The target is the lipopolysaccharide transport periplasmic protein LptA from Candidatus Schneideria nysicola.

Target sequence: MVLANTTDKKNPIYIQSQNQSINMETGIITFTGNIVITHSTIEIHADKVIITYSNKNSNSASIIKGYGQPIKIYCFFEKNGEKIYAQSEKICYDINNNIILLTDNAYIKKINGTIKSDCISFLIKEKRIEAFSTNSRQQVVTTLLHPEIFKSK

Starting binder sequence: MAYILRETEDITVIYDPDRDGGVADIEVDISSEEGLRAFKDALKEIRRRNPNATINVRIVFADQ

Computed backbone of the complex, before any changes:
């Protein structure tokens, strides 16, 4: 199968790194060294990234685990020009559901404020941030990351 | 001077030895063991050619 052509049903992830290794017994793919991940409008900088192929029949190994001190995440929404910066020490990026879970010293900075928590869920497609405190188990729902900003076309 | 190192159902590897000290672009479908094996073999081949190559990976996932 030639994968160089883009199709509407494919959702590729671009990963640049200094080192790459694969353990065929565990299905673990490991990236280390100045890692940059690009997917859609998301750019992630990390020290270590792990993708697990869960077994030989799994075609939904779309979870990317990342580690950094910190991991830095840049998101740009072209429709309204909003820029979001986030960081944490760990992430779990669920590609198929477009959710980034940030844990350990999680922090999101947007134009109208800053959100800090030990656990933040960023629902990219819905442009929604949910912050949790693991001690209190409170959920904080921020429904909009963007005011309606007119963009000239 | 980019050229195709490998092209199969599961993987495409394009290598440009003249770009930025050597750049390899891998597009791979890891939904099967064959794709994962092809990926491992490609990484080994690129590092044999250029231990310092920049390797860019495009991993393809099936849509839900």
């Amino acid at each position: 199968m030639v994968l160089a052509n883009t199709t509407d049903k494919k959702n590729p992830i671009y990963i640049q790194s200094q080192n790459q290794s694969i353990n065929m017994e565990t299905g673990i793919i490991t990236f280390t060294g100045n890692i940059v991940i690009t997917h859609s409008t998301i750019e992630i900088h990390a020290d270590k990234v792990i993708i697990t192929y869960s077994n030989k029949n799994s075609n939904s190994a779309s979870i990317i685990k990342g580690y950094g001190q910190p991991i830095k995440i840049y998101c740009f929404f072209e429709k309204n020009g909003e820029k979001i910066y986030a960081q944490s020490e760990k992430i779990c990026y669920d590609i198929n559901n477009n959710i980034i879970l940030l844990t350990d010293n999680a922090y999101i900075k947007k134009i109208n404020g800053t959100i800090k928590s030990d656990c933040i869920s960023f629902l990219i497609k819905e442009k929604r941030i949910e912050a949790f405190s693991t001690n209190s188990r409170q959920q904080v729902v921020t429904t909009l990351l963007h005011p309606e900003i007119f963009k000239s076309k | 001077m980019a050229y195709i190192l490998r092209e199969t159902e599961d993987i495409t590897v394009i290598y440009d030895p003249d770009r930025d000290g050597g750049v390899a672009d891998i597009e791979v479908d890891i939904s099967s063991e064959e794709g994962l094996r092809a990926f491992k073999d490609a990484l080994k081949e690129i590092r044999r050619r250029n231990p310092n190559a920049t390797i860019n990976v495009r991993i393809v996932f099936a849509d839900q």

All structures and binding effects described here, however plausible, are computed rather than measured.

The first candidate carries E7K. With this substitution, the predicted affinity holds about steady. Neither glutamate nor lysine at this position in the binder's first strand makes a lasting target contact, which may explain why reversing the charge matters little. The starting design remains the parent sequence.

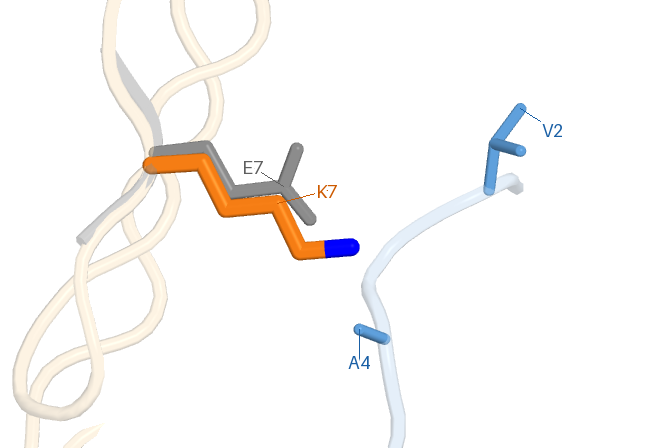
E7K near target Val2 and Ala4, with the old side chain in gray, the new one in orange and target residues in blue. Each close-up shows one of several predicted models, with close polar atoms joined by dashes; a bond that most other predictions lack is treated as absent in the text.

With L36A, I55R and V57A introduced, the modelled affinity is essentially unchanged. Leu36, in the binder's helix, packs against target Ile22, Met24, Ile29 and Tyr53, whereas alanine reaches only the tyrosine. Ala57 keeps its backbone pairing with target Ile15 but loses target Phe31. The pose shifts, and the helix gives up further contacts with target Ile22. Meanwhile, Arg55 hydrogen-bonds to target Gln20 and the backbone of Gln18, perhaps offsetting the lost packing. The substitutions are not retained.

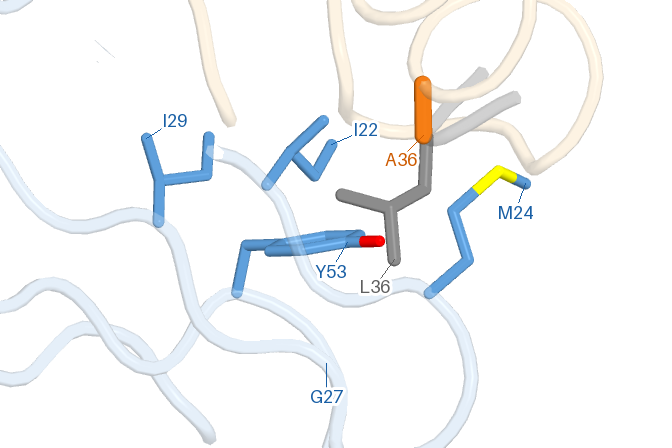
L36A with target Ile22, Met24, Gly27, Ile29 and Tyr53.

The next candidate combines K40I, I55M and Q64E, and is predicted to be a weaker binder than its parent. In the parent sequence, Lys40 lies against target Ile22 and Met24 and hydrogen-bonds to the Ile22 backbone, Ile55 rests on target Gln20, and Gln64 has no stable partner. The candidate cannot be placed reliably on the target, so the cause is unresolved, and it is set aside.

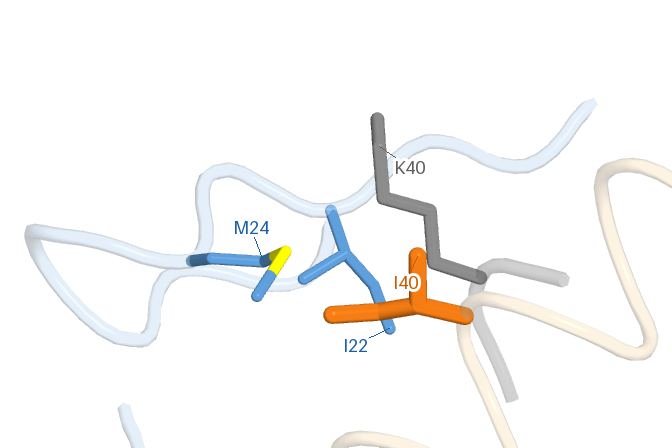
K40I with target Ile22 and Met24.

Engineered into the parent sequence, L43W, R47Q and A62F greatly loosen predicted binding. The binder's Leu43 normally packs on target Gln20 and Ile22, and Arg47 hydrogen-bonds to Gln20 and the Gln18 backbone; Ala62 makes no steady contact. Tryptophan may be too bulky and glutamine too short to take over these roles, but no dependable model of the complex emerges to show it.

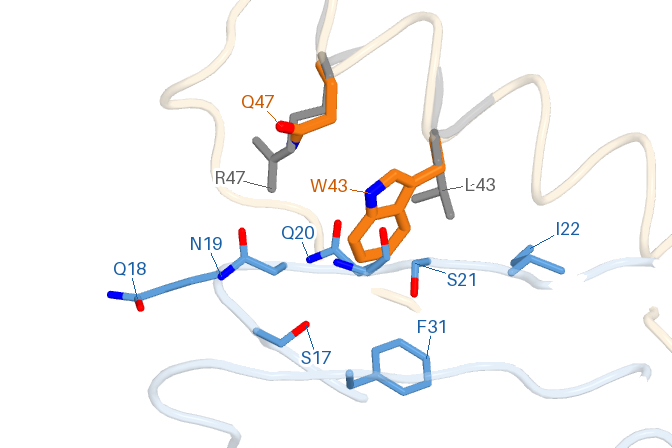
L43W and R47Q laid onto the parent's pose, near target Gln18, Gln20, Ile22 and Phe31.

There is reason to expect that M1P, K40A and V60T together make binding stronger. Ala40 still packs against target Ile22 and Met24, though without the lysine's hydrogen bond, so a small nonpolar side chain appears sufficient here. Thr60 stays near target Lys10 but loses Leu3, and binder position 1 remains out of contact. The binder's Val57 also loses its packing on target Phe31. These losses do not explain the gain, and no single substitution can be credited. All three pass into the new parent sequence.

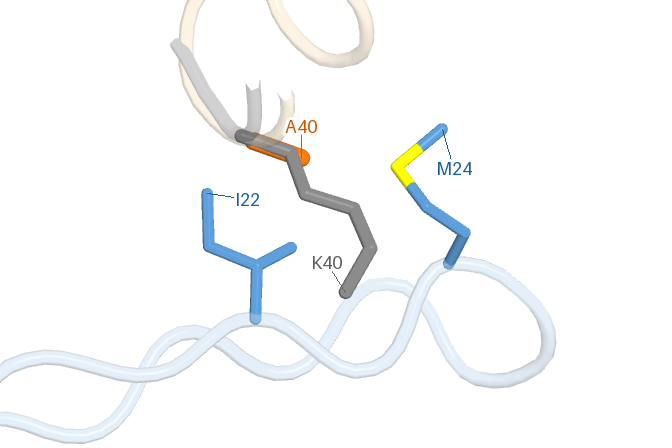
K40A with target Ile22 and Met24.

Owing to S32A, I59L and F61S, the modelled complex weakens sharply. The binder's Phe61 sits among target Ile13, Ile51, Ala61 and Ser62, a largely nonpolar patch well suited to an aromatic ring. Serine leaves that patch and touches target Lys10 instead. Leu59 preserves the backbone pairing with target Ile13, and binder position 32 only grazes target Tyr53 either way, although neighboring Glu33 loses its backbone hydrogen bond to that tyrosine. Removing the ring is the likeliest cause, but it is not tested alone.

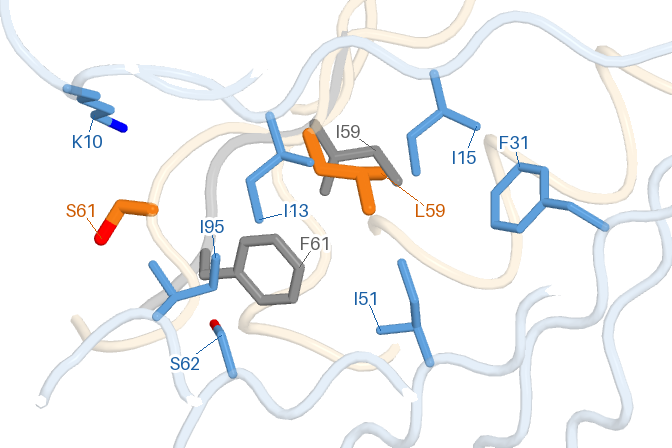
I59L and F61S with target Lys10, Ile13, Ile15, Phe31 and Ile51.

With L36F, R47M and V57F introduced, predicted affinity falls steeply. Phenylalanines replace the binder's Leu36, nestled among target Ile22, Met24, Ile29 and Tyr53, and Val57, which pairs with target Ile15. Methionine cannot reproduce the hydrogen bonds from Arg47 to target Gln18 and Gln20. Crowding and lost polar contacts are both possible causes, as the candidate finds no convincing binding position.

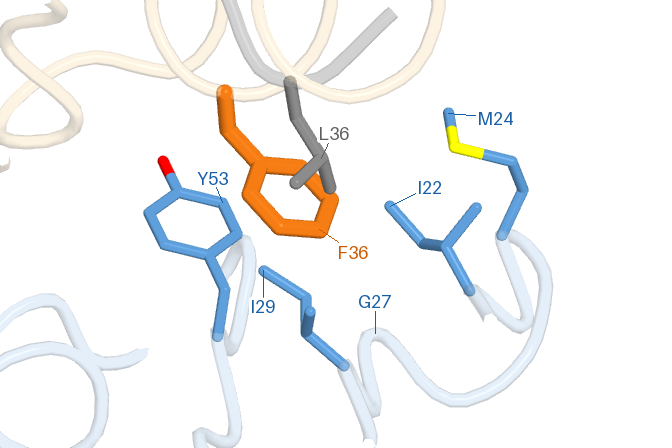
L36F with target Ile22, Met24, Gly27, Ile29 and Tyr53.

The I30V candidate is expected to bind more weakly than the parent sequence. Both side chains, at this position in the binder's third strand, only brush target Ile29 and Tyr53, so the contacts do not account for the decline. The missing methyl group may matter to the binder's own packing. Ile30 stays.

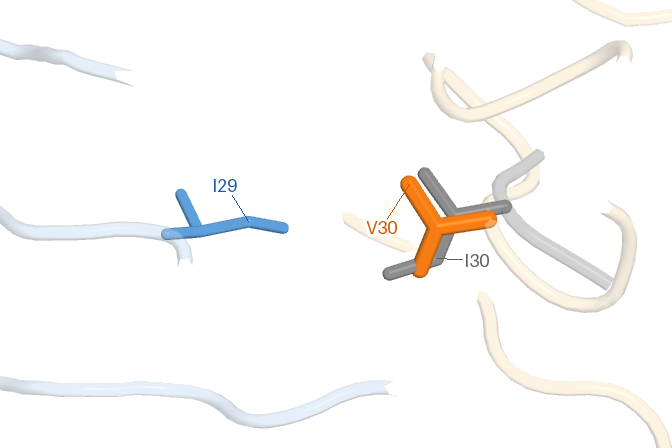
I30V with target Ile29.

Engineered into the parent sequence, V57I preserves predicted binding. Isoleucine keeps the backbone pairing between the binder's fourth strand and target Ile15, and adds packing on target Gln20 and Phe31. There seems to be room for an extra methyl group but no clear benefit from it, and valine is kept.

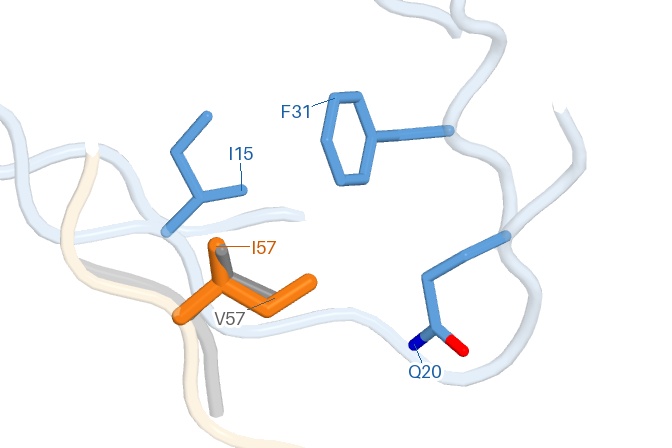
V57I with target Ile15, Gln20 and Phe31.

There is reason to expect that S31L, E33V and R37W make binding weaker. Leu31 skims target Tyr53 just as serine does, and Trp37 takes over the arginine's packing on target Met24. Val33, early in the binder's helix, loses the backbone hydrogen bond to target Tyr53. The more hydrophobic side chains thus find no new partners while a polar contact disappears, which may underlie the result.

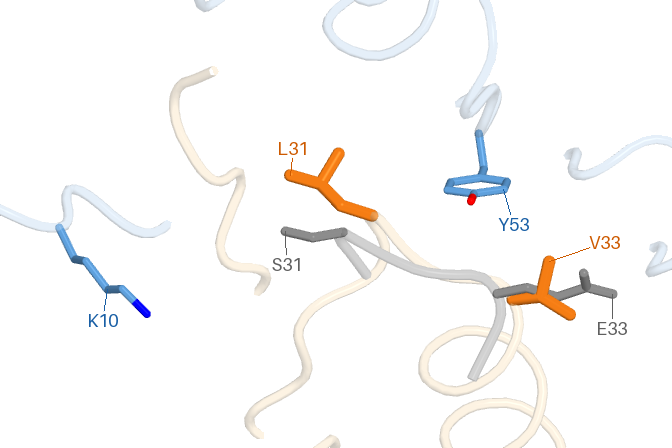
E33V and S31L with target Lys10 and Tyr53.

Owing to E33D, the computed complex weakens. Aspartate keeps the charge but only grazes target Tyr53 and Asn55. The backbone hydrogen bond to Tyr53 is again lost, and the binder's Leu36 no longer packs on target Ile22. Since the bond involves the main chain, the shorter side chain probably acts indirectly, by changing how the helix sits.

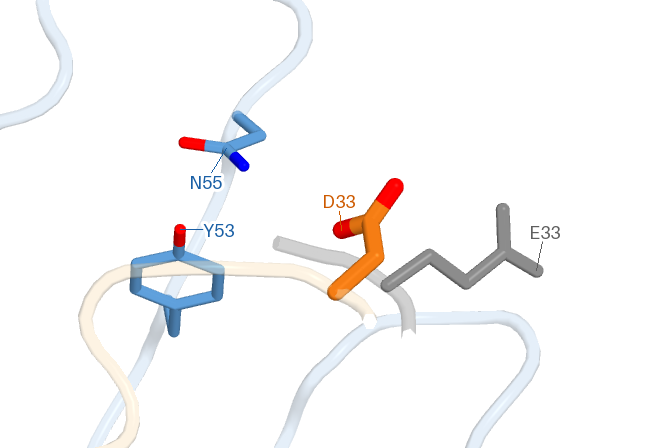
E33D with target Tyr53 and Asn55.

With L43Y introduced, the predicted affinity drops a long way, and no trustworthy pose remains. The binder's Leu43 fits against target Gln20 and Ile22, where a rigid ring with a hydroxyl group may find too little room. This single substitution suggests that tryptophan at the same position could have been enough to undermine the earlier L43W candidate.

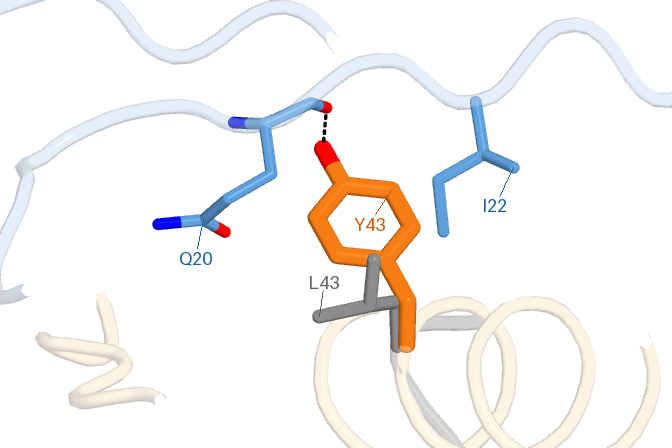
L43Y with target Gln20 and Ile22.

The S32A candidate is predicted to be neither stronger nor weaker than its parent. This binder loop position gives up a faint contact with target Tyr53, while nearby Ile30 settles against the tyrosine. Serine is kept, and the result points to I59L, F61S or both as the source of the earlier loss involving S32A.

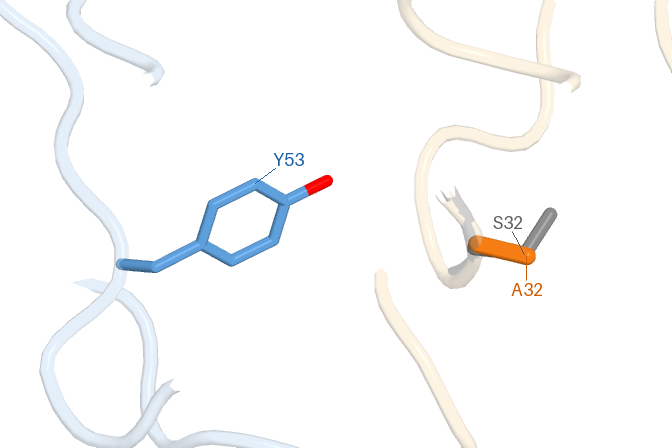
S32A with target Tyr53.

Engineered into the parent sequence, V23T, D29F and A62D tighten predicted binding. None of the new side chains holds a steady target contact, and binder position 62 loses its light touch on target Ser62 and Asn96. The difference appears around target Tyr53: the binder's Ile30 now packs on it, and the backbones of Ser31 and Ser32 hydrogen-bond to it in place of Glu33. The substitutions may act by reseating this loop, though their separate effects are unknown. This candidate becomes the parent sequence.

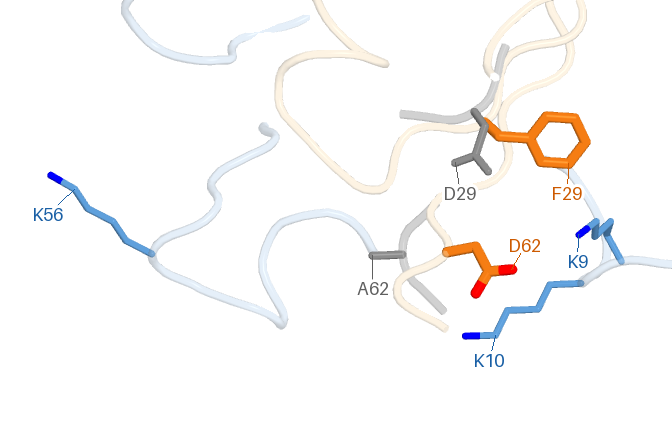
A62D and D29F with target Lys9, Lys10 and Lys56.

There is reason to expect that S31P, R37K and T60I make binding much weaker. Proline, which has no amide hydrogen and restricts the main chain, loses the backbone hydrogen bond from binder position 31 to target Tyr53. Lys37 scarcely reaches target Met24, on which arginine packs, and Ile60 only brushes target Pro12. The binder's Phe61 also moves from target Ile51 and Ala61 toward Ser62 and Ile95. Any of these disturbances could contribute.

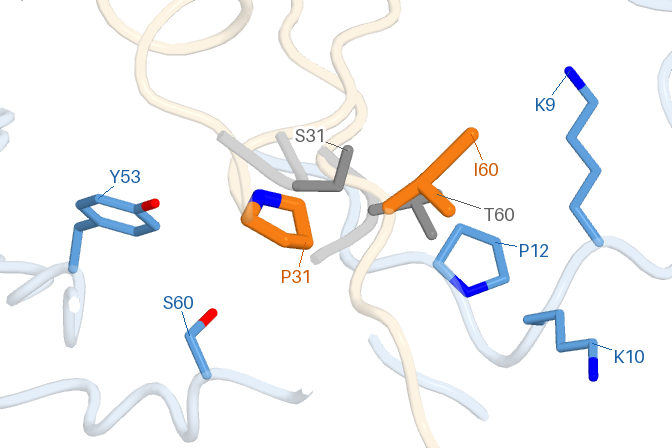
S31P and T60I with target Lys9, Lys10, Pro12, Tyr53 and Ser60.

Owing to R58A, the modelled complex strengthens. Arg58, on the binder's fourth strand, lies across target Leu3, Pro12 and Tyr14, while alanine keeps only the Tyr14 contact. The contacts alone do not explain the gain, but one possibility is that holding a long, charged side chain against this mostly nonpolar surface costs more than it returns. Ala58 is carried into the parent sequence.

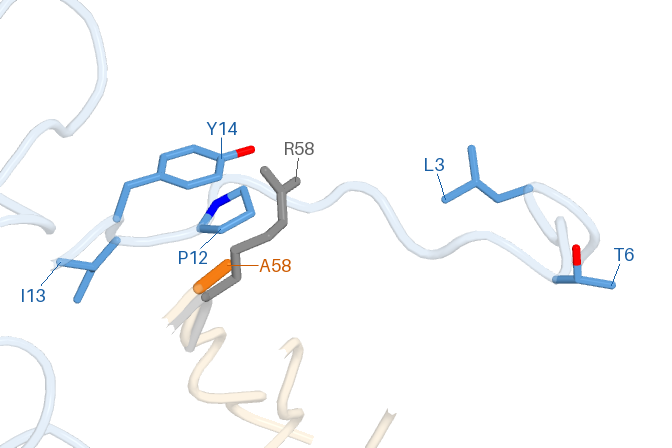
R58A with target Leu3, Pro12 and Tyr14.

With T60F introduced, the predicted affinity stays about level. The ring packs on target Pro12, which threonine only grazes. Elsewhere, the binder's Ile30 moves from target Tyr53 to Ala61, and the backbone bonding to Tyr53 passes from Ser31 and Ser32 back to Glu33. Gains and losses may cancel, and threonine is kept.

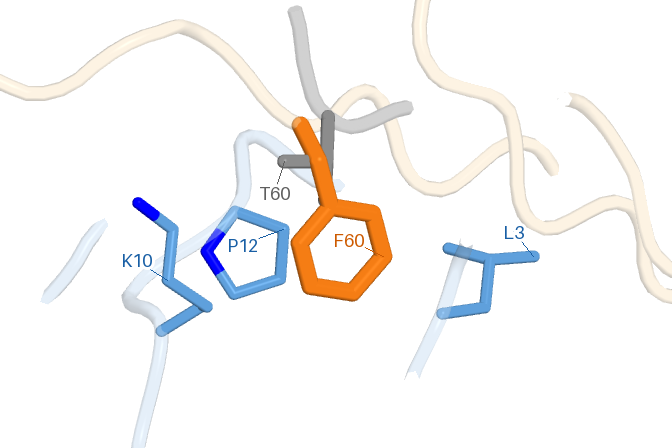
T60F with target Leu3, Lys10 and Pro12.

The best design overall carries M1P, V23T, D29F, K40A, R58A, V60T and A62D. It is predicted to bind far better than the starting design, with a confidently modelled interface.

Final binder sequence: PAYILRETEDITVIYDPDRDGGTADIEVFISSEEGLRAFADALKEIRRRNPNATINVAITFDDQ

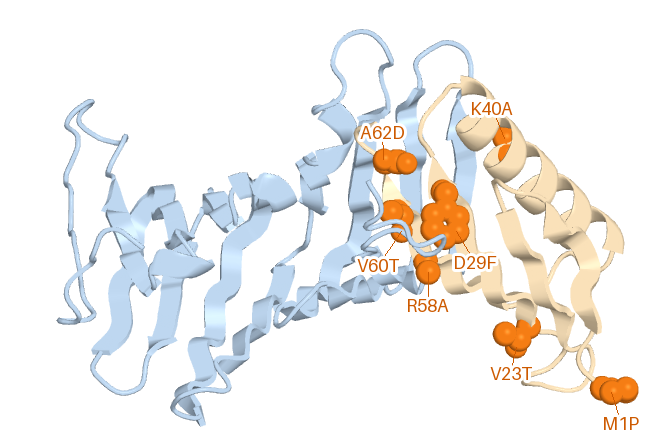
The final complex, with the target in pale blue, the binder in pale orange and side chains that differ from the start as orange spheres.

The predictions favor a binder that pairs a strand with the target and lays a helix alongside. On the strand, the backbones of Val57 and Ile59 bond to target Ile15 and Ile13, with valine or isoleucine serving equally at 57. Alanine is preferred to arginine at 58, against target Tyr14, and the ring of Phe61 covers the hydrophobic patch around target Ile13, Ile29 and Ile51.

On the helix, Leu36, Phe39, Ala40 and Leu43 supply nonpolar packing around target Ile22, with Arg37 resting on target Met24 and Arg47 hydrogen-bonding to target Gln18 and Gln20. Just before the helix, the models favor isoleucine at 30 and a backbone able to hydrogen-bond to target Tyr53.

They disfavor an aromatic ring at binder position 43, valine at 30 and aspartate at 33. Less certainly, because these were tried only in combinations, they also argue against proline at 31, serine at 61, phenylalanine at 36 or 57, and replacing Arg47.